# An antibody Fv against a streptococcal PF06279 family protein

Target, a PF06279 family protein from Streptococcus: MYQVIRMYGDLEPWWFLDDWKDDIVKVSSFENYYEALRYYKKEWLSLYKCYPQYDSRSRIMTAFWNQKDQRWCEECGDFLQQYDSIALLKNWRNIPKKWYRPGYSRRYDKTCTHPKRHKIRRKLQD

Starting Fv: VH: EVQLQQSGAELVKPGASVKLSCKASGYTYRYTYAHWVKQRPGRGLEWIGRISLKNGLTKYNLKFKSKATLTVDKPSSTAYMQLSSLTSEDSAVYYCARAFYLQSKEYFYWGQGTTLTVSS VL: QAVVTQESALTTSPGETVTLTCRSSTGAVDDDNFPNWVQEKPRHLFTGLIGGTSNRMPGVPARFSGSLIGNKAALTITGAQTEDEAIYFCALQDSDNLVFGGGTKLTVL

Computed backbone of the complex, before any changes:
């Protein structure tokens, strides 16, 4: 069972720190890896068109961001960068390392207007 | 600036238990962990385990799972490691290393170490 | 479990650039291993240098940098100084474990 998850918060999708699932805003589940990967690529392209910066990691995960999207963290005493992220998981874990692909990052030549309220969608969805 | 203070040196007898501490100050972060590391001469560094100061969840090196028990007191930002059924093999310097994660960065601070001597 | 391998010893001179490496037995080292570098000086003085591949810790001189080179994590000292003589450990996360290398003794002559 494969999951393609969308996340929004102040951490990229690859940290898996305590309570990391609290940042999940959407979950799509697939039995077939290629269906999950096709869905991941479709969502990836949608995000790519809307964000000037991204970091795509070999484990089929990408964090997208705009430097202007920062949120005050009271417990940190600072503004934190927000990330709109997508990840492909196998049984809620990293895919096997032998399936990893080369990663790549950063584009500065694209911007668009994106929903300013996407961070309010914190509930898990099927 | 983050500062770590570990408890003082311990001299204990075989079969006893000891509880070491590691207090952090100078920061407030959402995601922070305390790691414990053992050093003996000529044996390098051995990772014992870690504990989350956020929720108290632990991960142990299997080698140490029956030897060490990790706990936290979140209000004081203090991590503890209890070592049980001490033998001479437990004589070492024990380090607390605190990891925290902020703005896509990992920070890893080291305490001064605590010398444990187990002597018959 | 992974074995993390470092050079046992390296010698350099003041002003020279030296690179220490950190290799894993389980495969190429990448950002997902969260490579960390720590310096040990006499009397068990441990100072964190680099967190998460390239993040220089506060107060660490700019001559220290971390990177990925080939399939290894690397610590580079650009313009080594005599006070850089120390033992340098790397640590890699592999699965749920943190694994230390054997340490590199750097001599600055």
């Amino acid at each position: 069972m494969y999951q393609v998850i969308r996340m929004y918060g102040d951490l990229e999708p690859w940290w898996f720190l305590d309570d990391w699932k609290d940042d999940i805003v959407k979950v799509s589940s697939f039995e077939n890896y290629y269906e999950a990967l096709r869905y991941y690529k479709k969502e990836w392209l949608s995000l790519y068109k809307c964000y000037p910066q991204y970091d795509s990691r070999s484990r089929i995960m990408t964090a997208f961001w705009n430097q202007k999207d920062q949120r005050w963290c009271e417990e940190c005493g600072d503004f934190l960068q927000q990330y709109d992220s997508i990840a492909l998981l196998k049984n809620w874990r990293n895919i096997p390392k032998k399936w990893y692909r080369p990663g790549y990052s950063r584009r500065y030549d694209k911007t668009c207007t994106h929903p300013k309220r996407h961070k309010i969608r914190r509930k898990l969805q099927d | 600036e983050v500062q770590l203070q570990q408890s003082g040196a311990e001299l204990v007898k075989p079969g006893a238990s000891v509880k070491l501490s590691c207090k952090a100050s100078g920061y407030t972060y959402r995601y922070t962990y305390a790691h414990w590391v053992k050093q003996r001469p000529g044996r390098g560094l051995e990772w014992i385990g870690r504990i989350s100061l956020k929720n108290g969840l632990t991960k142990y090196n299997l080698k140490f799972k029956s030897k060490a028990t990790l706990t936290v007191d979140k209000p004081s930002s203090t991590a503890y490691m209890q070592l049980s059924s001490l033998t001479s093999e437990d004589s070492a310097v024990y380090y607390c290393a605190r990891a925290f994660y902020l703005q896509s960065k990992e920070y890893f601070y080291w305490g001064q170490g605590t010398t444990l001597t187990v002597s018959s | 479990q992974a074995v993390v391998t470092q050079e046992s010893a390296l010698t350099t001179s003041p002003g020279e650039t030296v690179t220490l490496t950190c290799r894993s037995s389980t495969g190429a080292v990448d950002d997902d291993n969260f490579p960390n570098w720590v310096q040990e000086k006499p009397r068990h003085l441990f100072t964190g240098l680099i967190g998460g591949t390239s993040n220089r810790m506060p107060g660490v001189p700019a001559r220290f940098s971390g990177s990925l080179i080939g399939n290894k994590a690397a610590l580079t000292i650009t313009g080594a100084q005599t006070e850089d003589e120390a033992i340098y450990f790397c640590a890699l996360q592999d699965s749920d474990n943190l694994v230390f290398g054997g340490g590199t003794k750097l001599t600055v002559l």

The site centres on a target loop where hydrophobic Leu11, Trp15 and Leu17 lie among acidic Asp10, Glu12, Asp18 and Asp19. VH covers this loop and reaches Glu75, Phe79, Leu80 and Tyr83, while VL meets Trp15, Arg57 and Arg59.

Binder residues are labelled VH or VL and numbered sequentially along each chain; unlabelled residues are the target's. Every structure and effect on binding here comes from computation, not experiment.

## The target loop and its borders

The first variant is VH S104E, in CDR-H3, where serine hydrogen-bonds to Glu12 and Tyr83. Once it is made, the predicted interaction is undermined. Both bonds disappear and the new carboxylate sits near Glu12, so repulsion probably compounds the loss. The starting design remains the current lead.

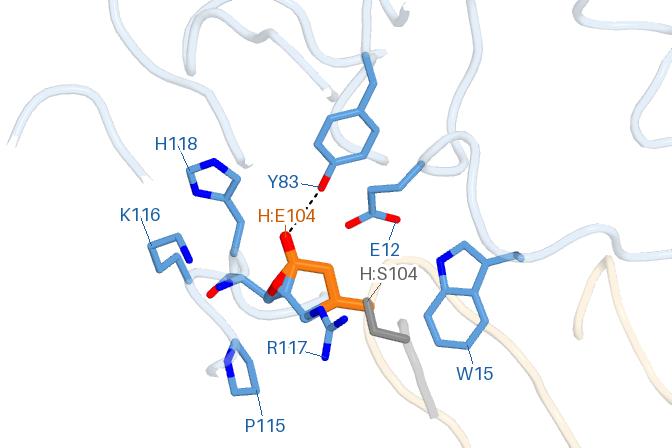
VH S104E near Glu12, Trp15 and Tyr83, with the old side chain gray, the new one orange and target residues blue. Throughout, dashed lines are the polar contacts of just the one model drawn; the text follows the consensus of the predictions, so the two can differ.

VH Y33M replaces a CDR-H1 tyrosine that rests against Leu17 and Asp18 and hydrogen-bonds to both the backbone and side chain of Asp18. With this change, the modelled association seems to deteriorate. Methionine only grazes the two residues, suggesting that a flexible hydrophobic chain cannot replace the ring and its hydroxyl.

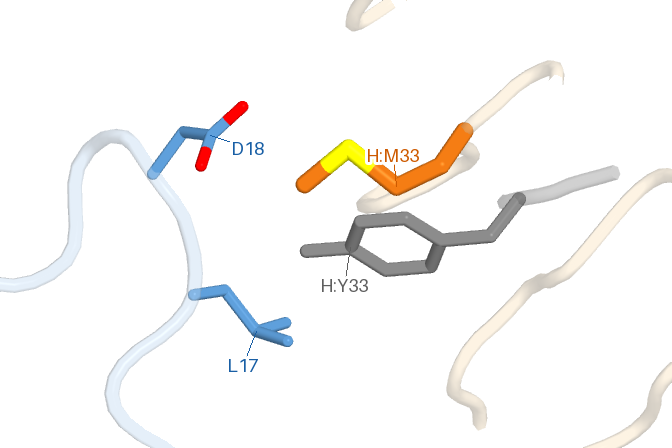
VH Y33M beside Leu17 and Asp18.

VH Y33N exchanges the same tyrosine for a small amide. Applied to the current lead, it yields a much looser predicted binder. No reliable placement on the target emerges; asparagine may be too short to reach Asp18 or cover Leu17.

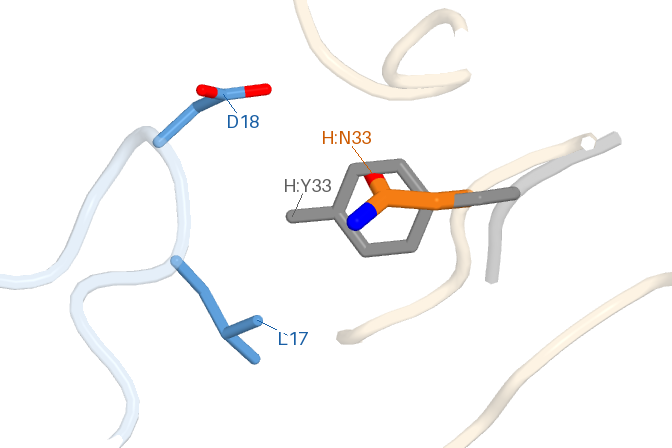
VH Y33N with Leu17 and Asp18.

VL D31E lengthens a CDR-L1 aspartate lying against Arg57. Once it is made, the computed interaction is roughly preserved, and the change is not kept. Glutamate hardly meets Arg57, and some VH contacts lapse, including the bond from VH Asn55 to Asp18. Retaining the negative charge may be enough here.

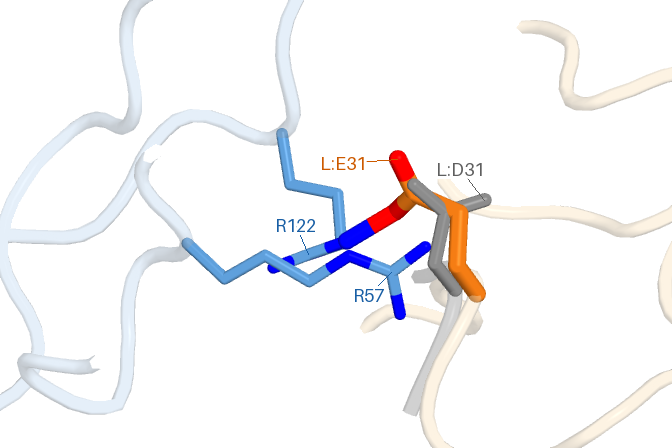
VL D31E with Arg57 and Arg122.

## CDR-H1 and CDR-H3 together

VH R30Y + VH S104Y replaces the arginine salt-bridged to Asp10 and Glu75 and the serine bonded to Glu12 and Tyr83. With both changes, the predicted association deteriorates sharply. The binding geometry is uncertain. Lost charge pairing and crowding near Glu12 are both plausible, but cannot be separated.

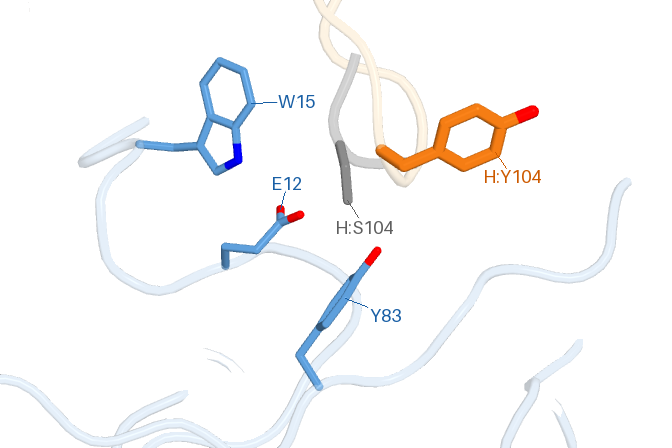
VH S104Y, laid onto the earlier design's pose, near Glu12, Trp15 and Tyr83.

VH Y33E + VH S104R alters the tyrosine holding Asp18 and the serine facing Glu12. The pair yields a far looser binder in the model, with no dependable bound arrangement. Glutamate would probably repel Asp18, and arginine, though complementary to Glu12 in charge, may be too large.

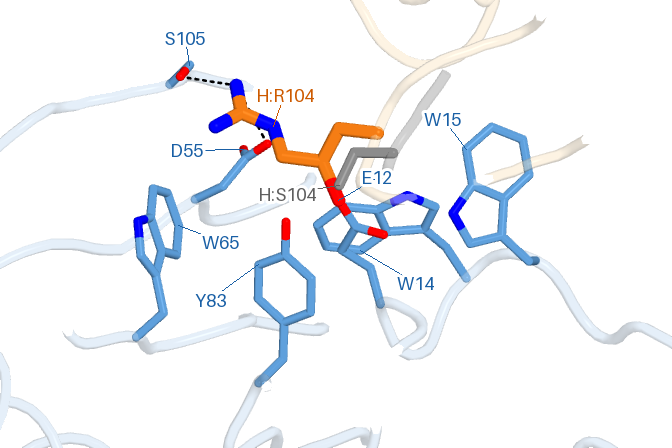
VH S104R among Glu12, Trp14, Trp15, Asp55 and Tyr83.

In VH Y101L + VH Q103V + VL D30N, the original tyrosine covers Trp15 and Leu17, the glutamine meets Leu80 and bonds to the Phe79 backbone, and the aspartate skims Ser58. Once these changes are made, the predicted interaction is severely undermined. New contacts cannot be assigned with confidence, though reduced cover of the hydrophobic patch is one possible cause.

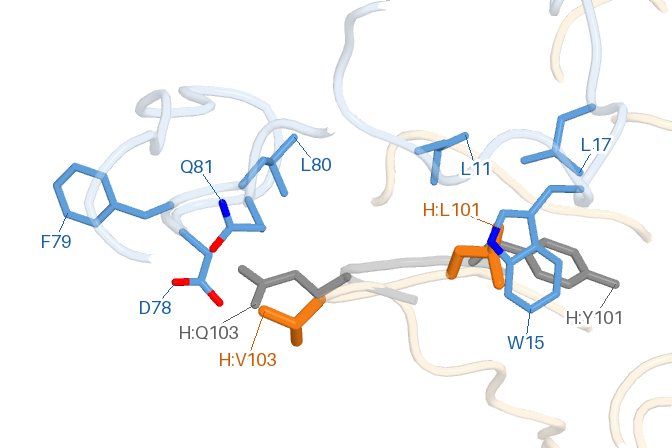
VH Y101L + VH Q103V near Trp15, Leu17, Phe79 and Leu80.

VH Y31V + VH Y101F changes two tyrosines, the first lying on Leu11 and Leu17, the second on Trp15 and Leu17. With this pair, the computed association seems to deteriorate greatly, and the Fv finds no convincing position. Both replacements are hydrophobic, so shape or a hydroxyl probably matters in at least one place.

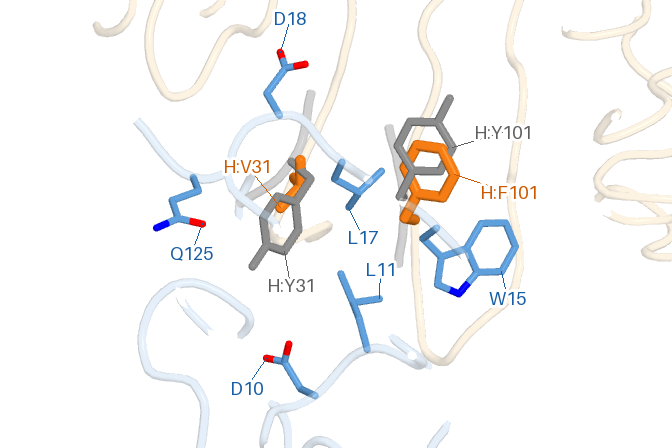
VH Y31V + VH Y101F around Asp10, Leu11, Trp15 and Leu17.

VH Y31N + VH Y101R + VL D94E changes those tyrosines again, plus a CDR-L3 aspartate in marginal contact with Lys97. Applied together, they yield a looser predicted binder. Its placement is unresolved, but strongly polar side chains would be expected to suit the leucines and tryptophan poorly.

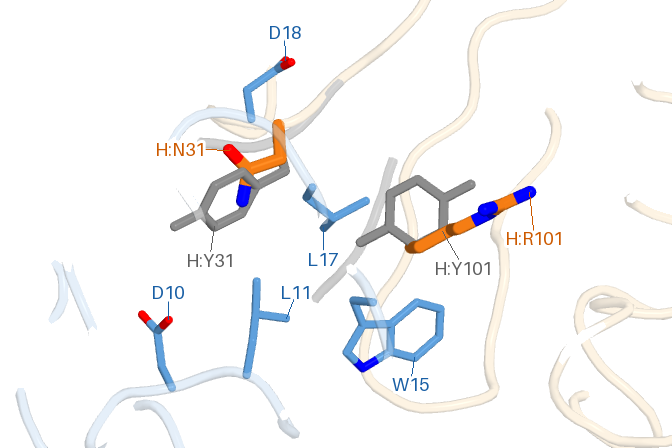
VH Y31N + VH Y101R, laid onto the earlier design's pose, near Leu11, Trp15 and Leu17.

## CDR-L1 and the VH loops

VL P35A changes a CDR-L1 proline with no lasting target contact. Once it is made, the predicted interaction is strengthened, and this variant becomes the current lead. Alanine makes no steady contact either, but the VL Ala28 backbone now bonds to Lys97, and VL Asp32 trades Arg59 for Lys97 and the target's Tyr100. VH Asn55 loses its bond to Asp18. Removing proline's backbone constraint may let CDR-L1 settle differently.

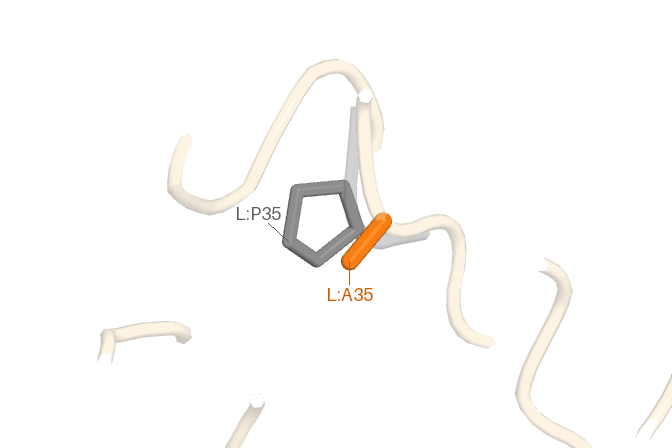
VL P35A, with no target residue close enough to draw.

VH Q103P + VL D31E replaces a glutamine that now bonds to Asp78 as well as the Phe79 backbone, and an aspartate salt-bridged to Arg57. With these changes, the modelled association seems to weaken. Proline lies against Gln81 and Tyr83 without those hydrogen bonds, while glutamate keeps the salt bridge. Since VL D31E alone is about neutral in the starting design, proline is the likelier cause.

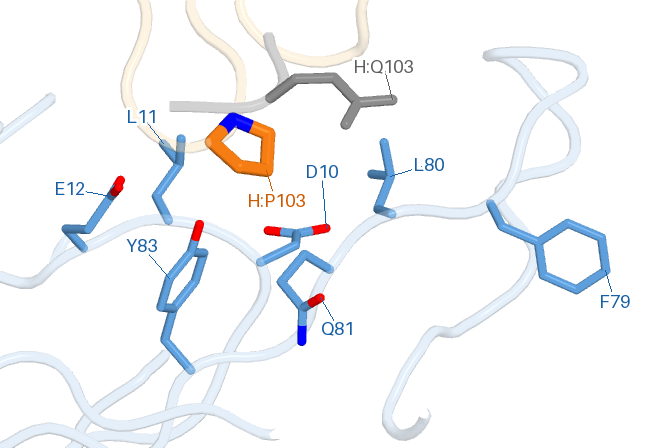
VH Q103P near Phe79, Leu80, Gln81 and Tyr83.

VH Y33P + VH S104N revisits the tyrosine on Leu17 and Asp18 and the serine on Glu12 and Tyr83. Applied to the current lead, it yields a looser computed binder. Asparagine bonds to Glu12, Trp14, Asp55 and Arg57, but proline has no stable contact. The new bonds apparently do not repay the tyrosine's loss.

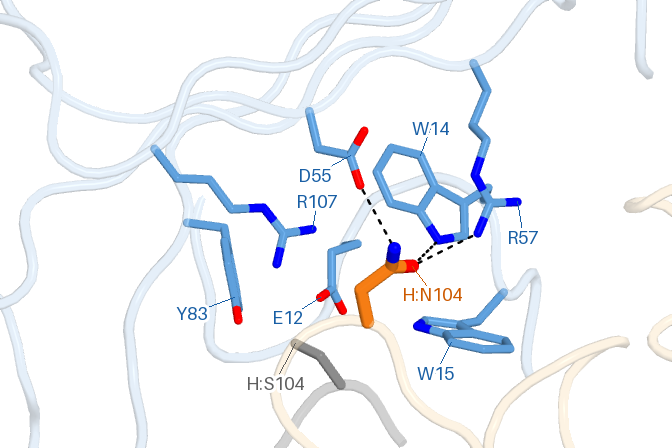
VH S104N among Glu12, Trp14, Asp55 and Arg57.

VH S52Y + VL F34H changes a CDR-H2 serine bonded to Asp18 and a phenylalanine against Trp14 and Trp15. Once both are made, the predicted interaction is strengthened, and they join VL P35A in the current lead. Tyrosine spreads over Asp18 and Asp19 and bonds to Asp19, while histidine stays on Trp15. VH Arg50 gains a salt bridge to Asp18, although VL loses bridges to Arg57 and Lys97. Fuller cover of the acidic pair may explain the gain, but neither change is tested alone.

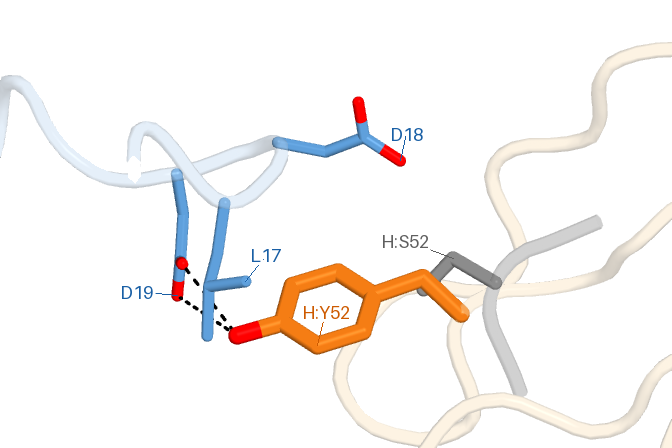
VH S52Y beside Leu17, Asp18 and Asp19.

Next is VH Q103H + VH S104G + VL D32S. In the current lead, the glutamine touches Gln81, the serine bonds to Glu12, and the aspartate engages Arg59 and the target's Tyr100. With these changes, the modelled association seems to improve, and all three are carried forward. Histidine bonds to Asp78 and the Phe79 backbone, while glycine only brushes Glu12, Trp15 and Tyr83. VL Ser32 rests against Arg59, and VL Asp31 now bridges both Arg57 and Arg59. Either set of new polar contacts could be responsible.

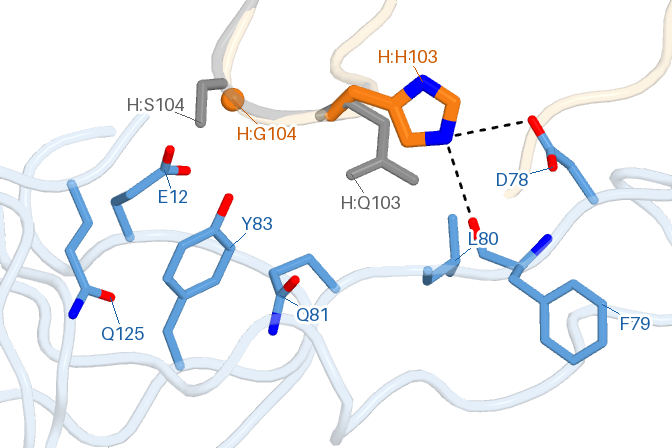
VH Q103H + VH S104G near Glu12, Asp78, Phe79 and Tyr83.

VH Y33F + VH Y52F + VL D31M changes the tyrosines bonded to Asp18 and Asp19 and the aspartate paired with both arginines. Together they yield a far looser predicted binder. The rings still lie on the loop but make no hydrogen bonds, and methionine scarcely reaches the arginines. These polar contacts seem important as a group, though their individual shares are unknown.

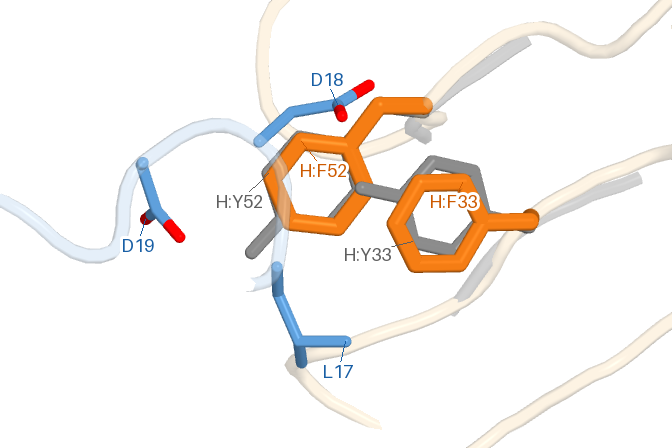
VH Y33F + VH Y52F against Leu17, Asp18 and Asp19.

VH E106Q neutralizes a CDR-H3 glutamate resting on Trp15. Once it is made, the computed interaction is essentially preserved, and the current lead stays. Glutamine makes the same contact, suggesting that charge matters little here.

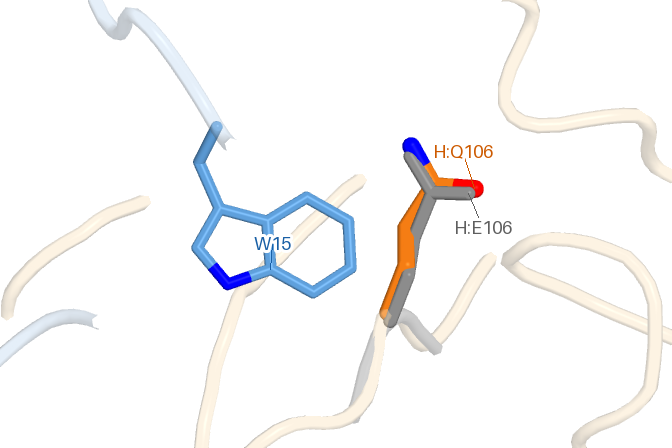
VH E106Q beside Trp15.

## The whole interface

The best design carries VH S52Y + VH Q103H + VH S104G + VL D32S + VL F34H + VL P35A. It is predicted to bind far better than the start, through a confidently modelled interface.

Final Fv: VH: EVQLQQSGAELVKPGASVKLSCKASGYTYRYTYAHWVKQRPGRGLEWIGRIYLKNGLTKYNLKFKSKATLTVDKPSSTAYMQLSSLTSEDSAVYYCARAFYLHGKEYFYWGQGTTLTVSS VL: QAVVTQESALTTSPGETVTLTCRSSTGAVDDSNHANWVQEKPRHLFTGLIGGTSNRMPGVPARFSGSLIGNKAALTITGAQTEDEAIYFCALQDSDNLVFGGGTKLTVL

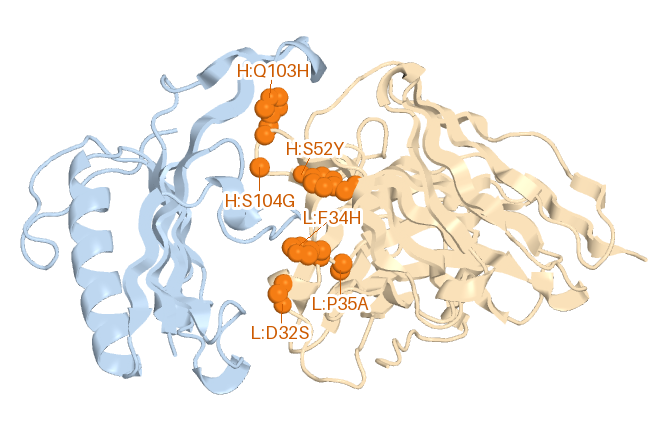
The final complex, with the target pale blue, the binder pale orange and side chains that differ from the start as orange spheres.

The predictions favor tyrosines over the target loop, where rings can cover hydrophobic residues and hydroxyls can bond to neighbouring acids. VH Tyr33, on Leu17 and Asp18, has the most direct support; VH Tyr31, VH Tyr52 and VH Tyr101 are supported by combined changes. Complementary charges surround them: VH Arg30, VH Arg50 and VH Lys54 face target acids, VL Asp31 pairs with Arg57 and Arg59, and VL Asp30 with Lys97.

They also favor a hydrogen-bonding side chain at VH 103 for Asp78 and Phe79, a small residue at VH 104, and alanine over proline at VL 35. VH 106 accepts glutamate or glutamine. They disfavor an acid beside Glu12, non-aromatic replacements for VH Tyr33, and combinations that put bulk at VH 104, replace the tyrosines over Leu17, or trade hydrogen bonds and salt bridges for nonpolar contact.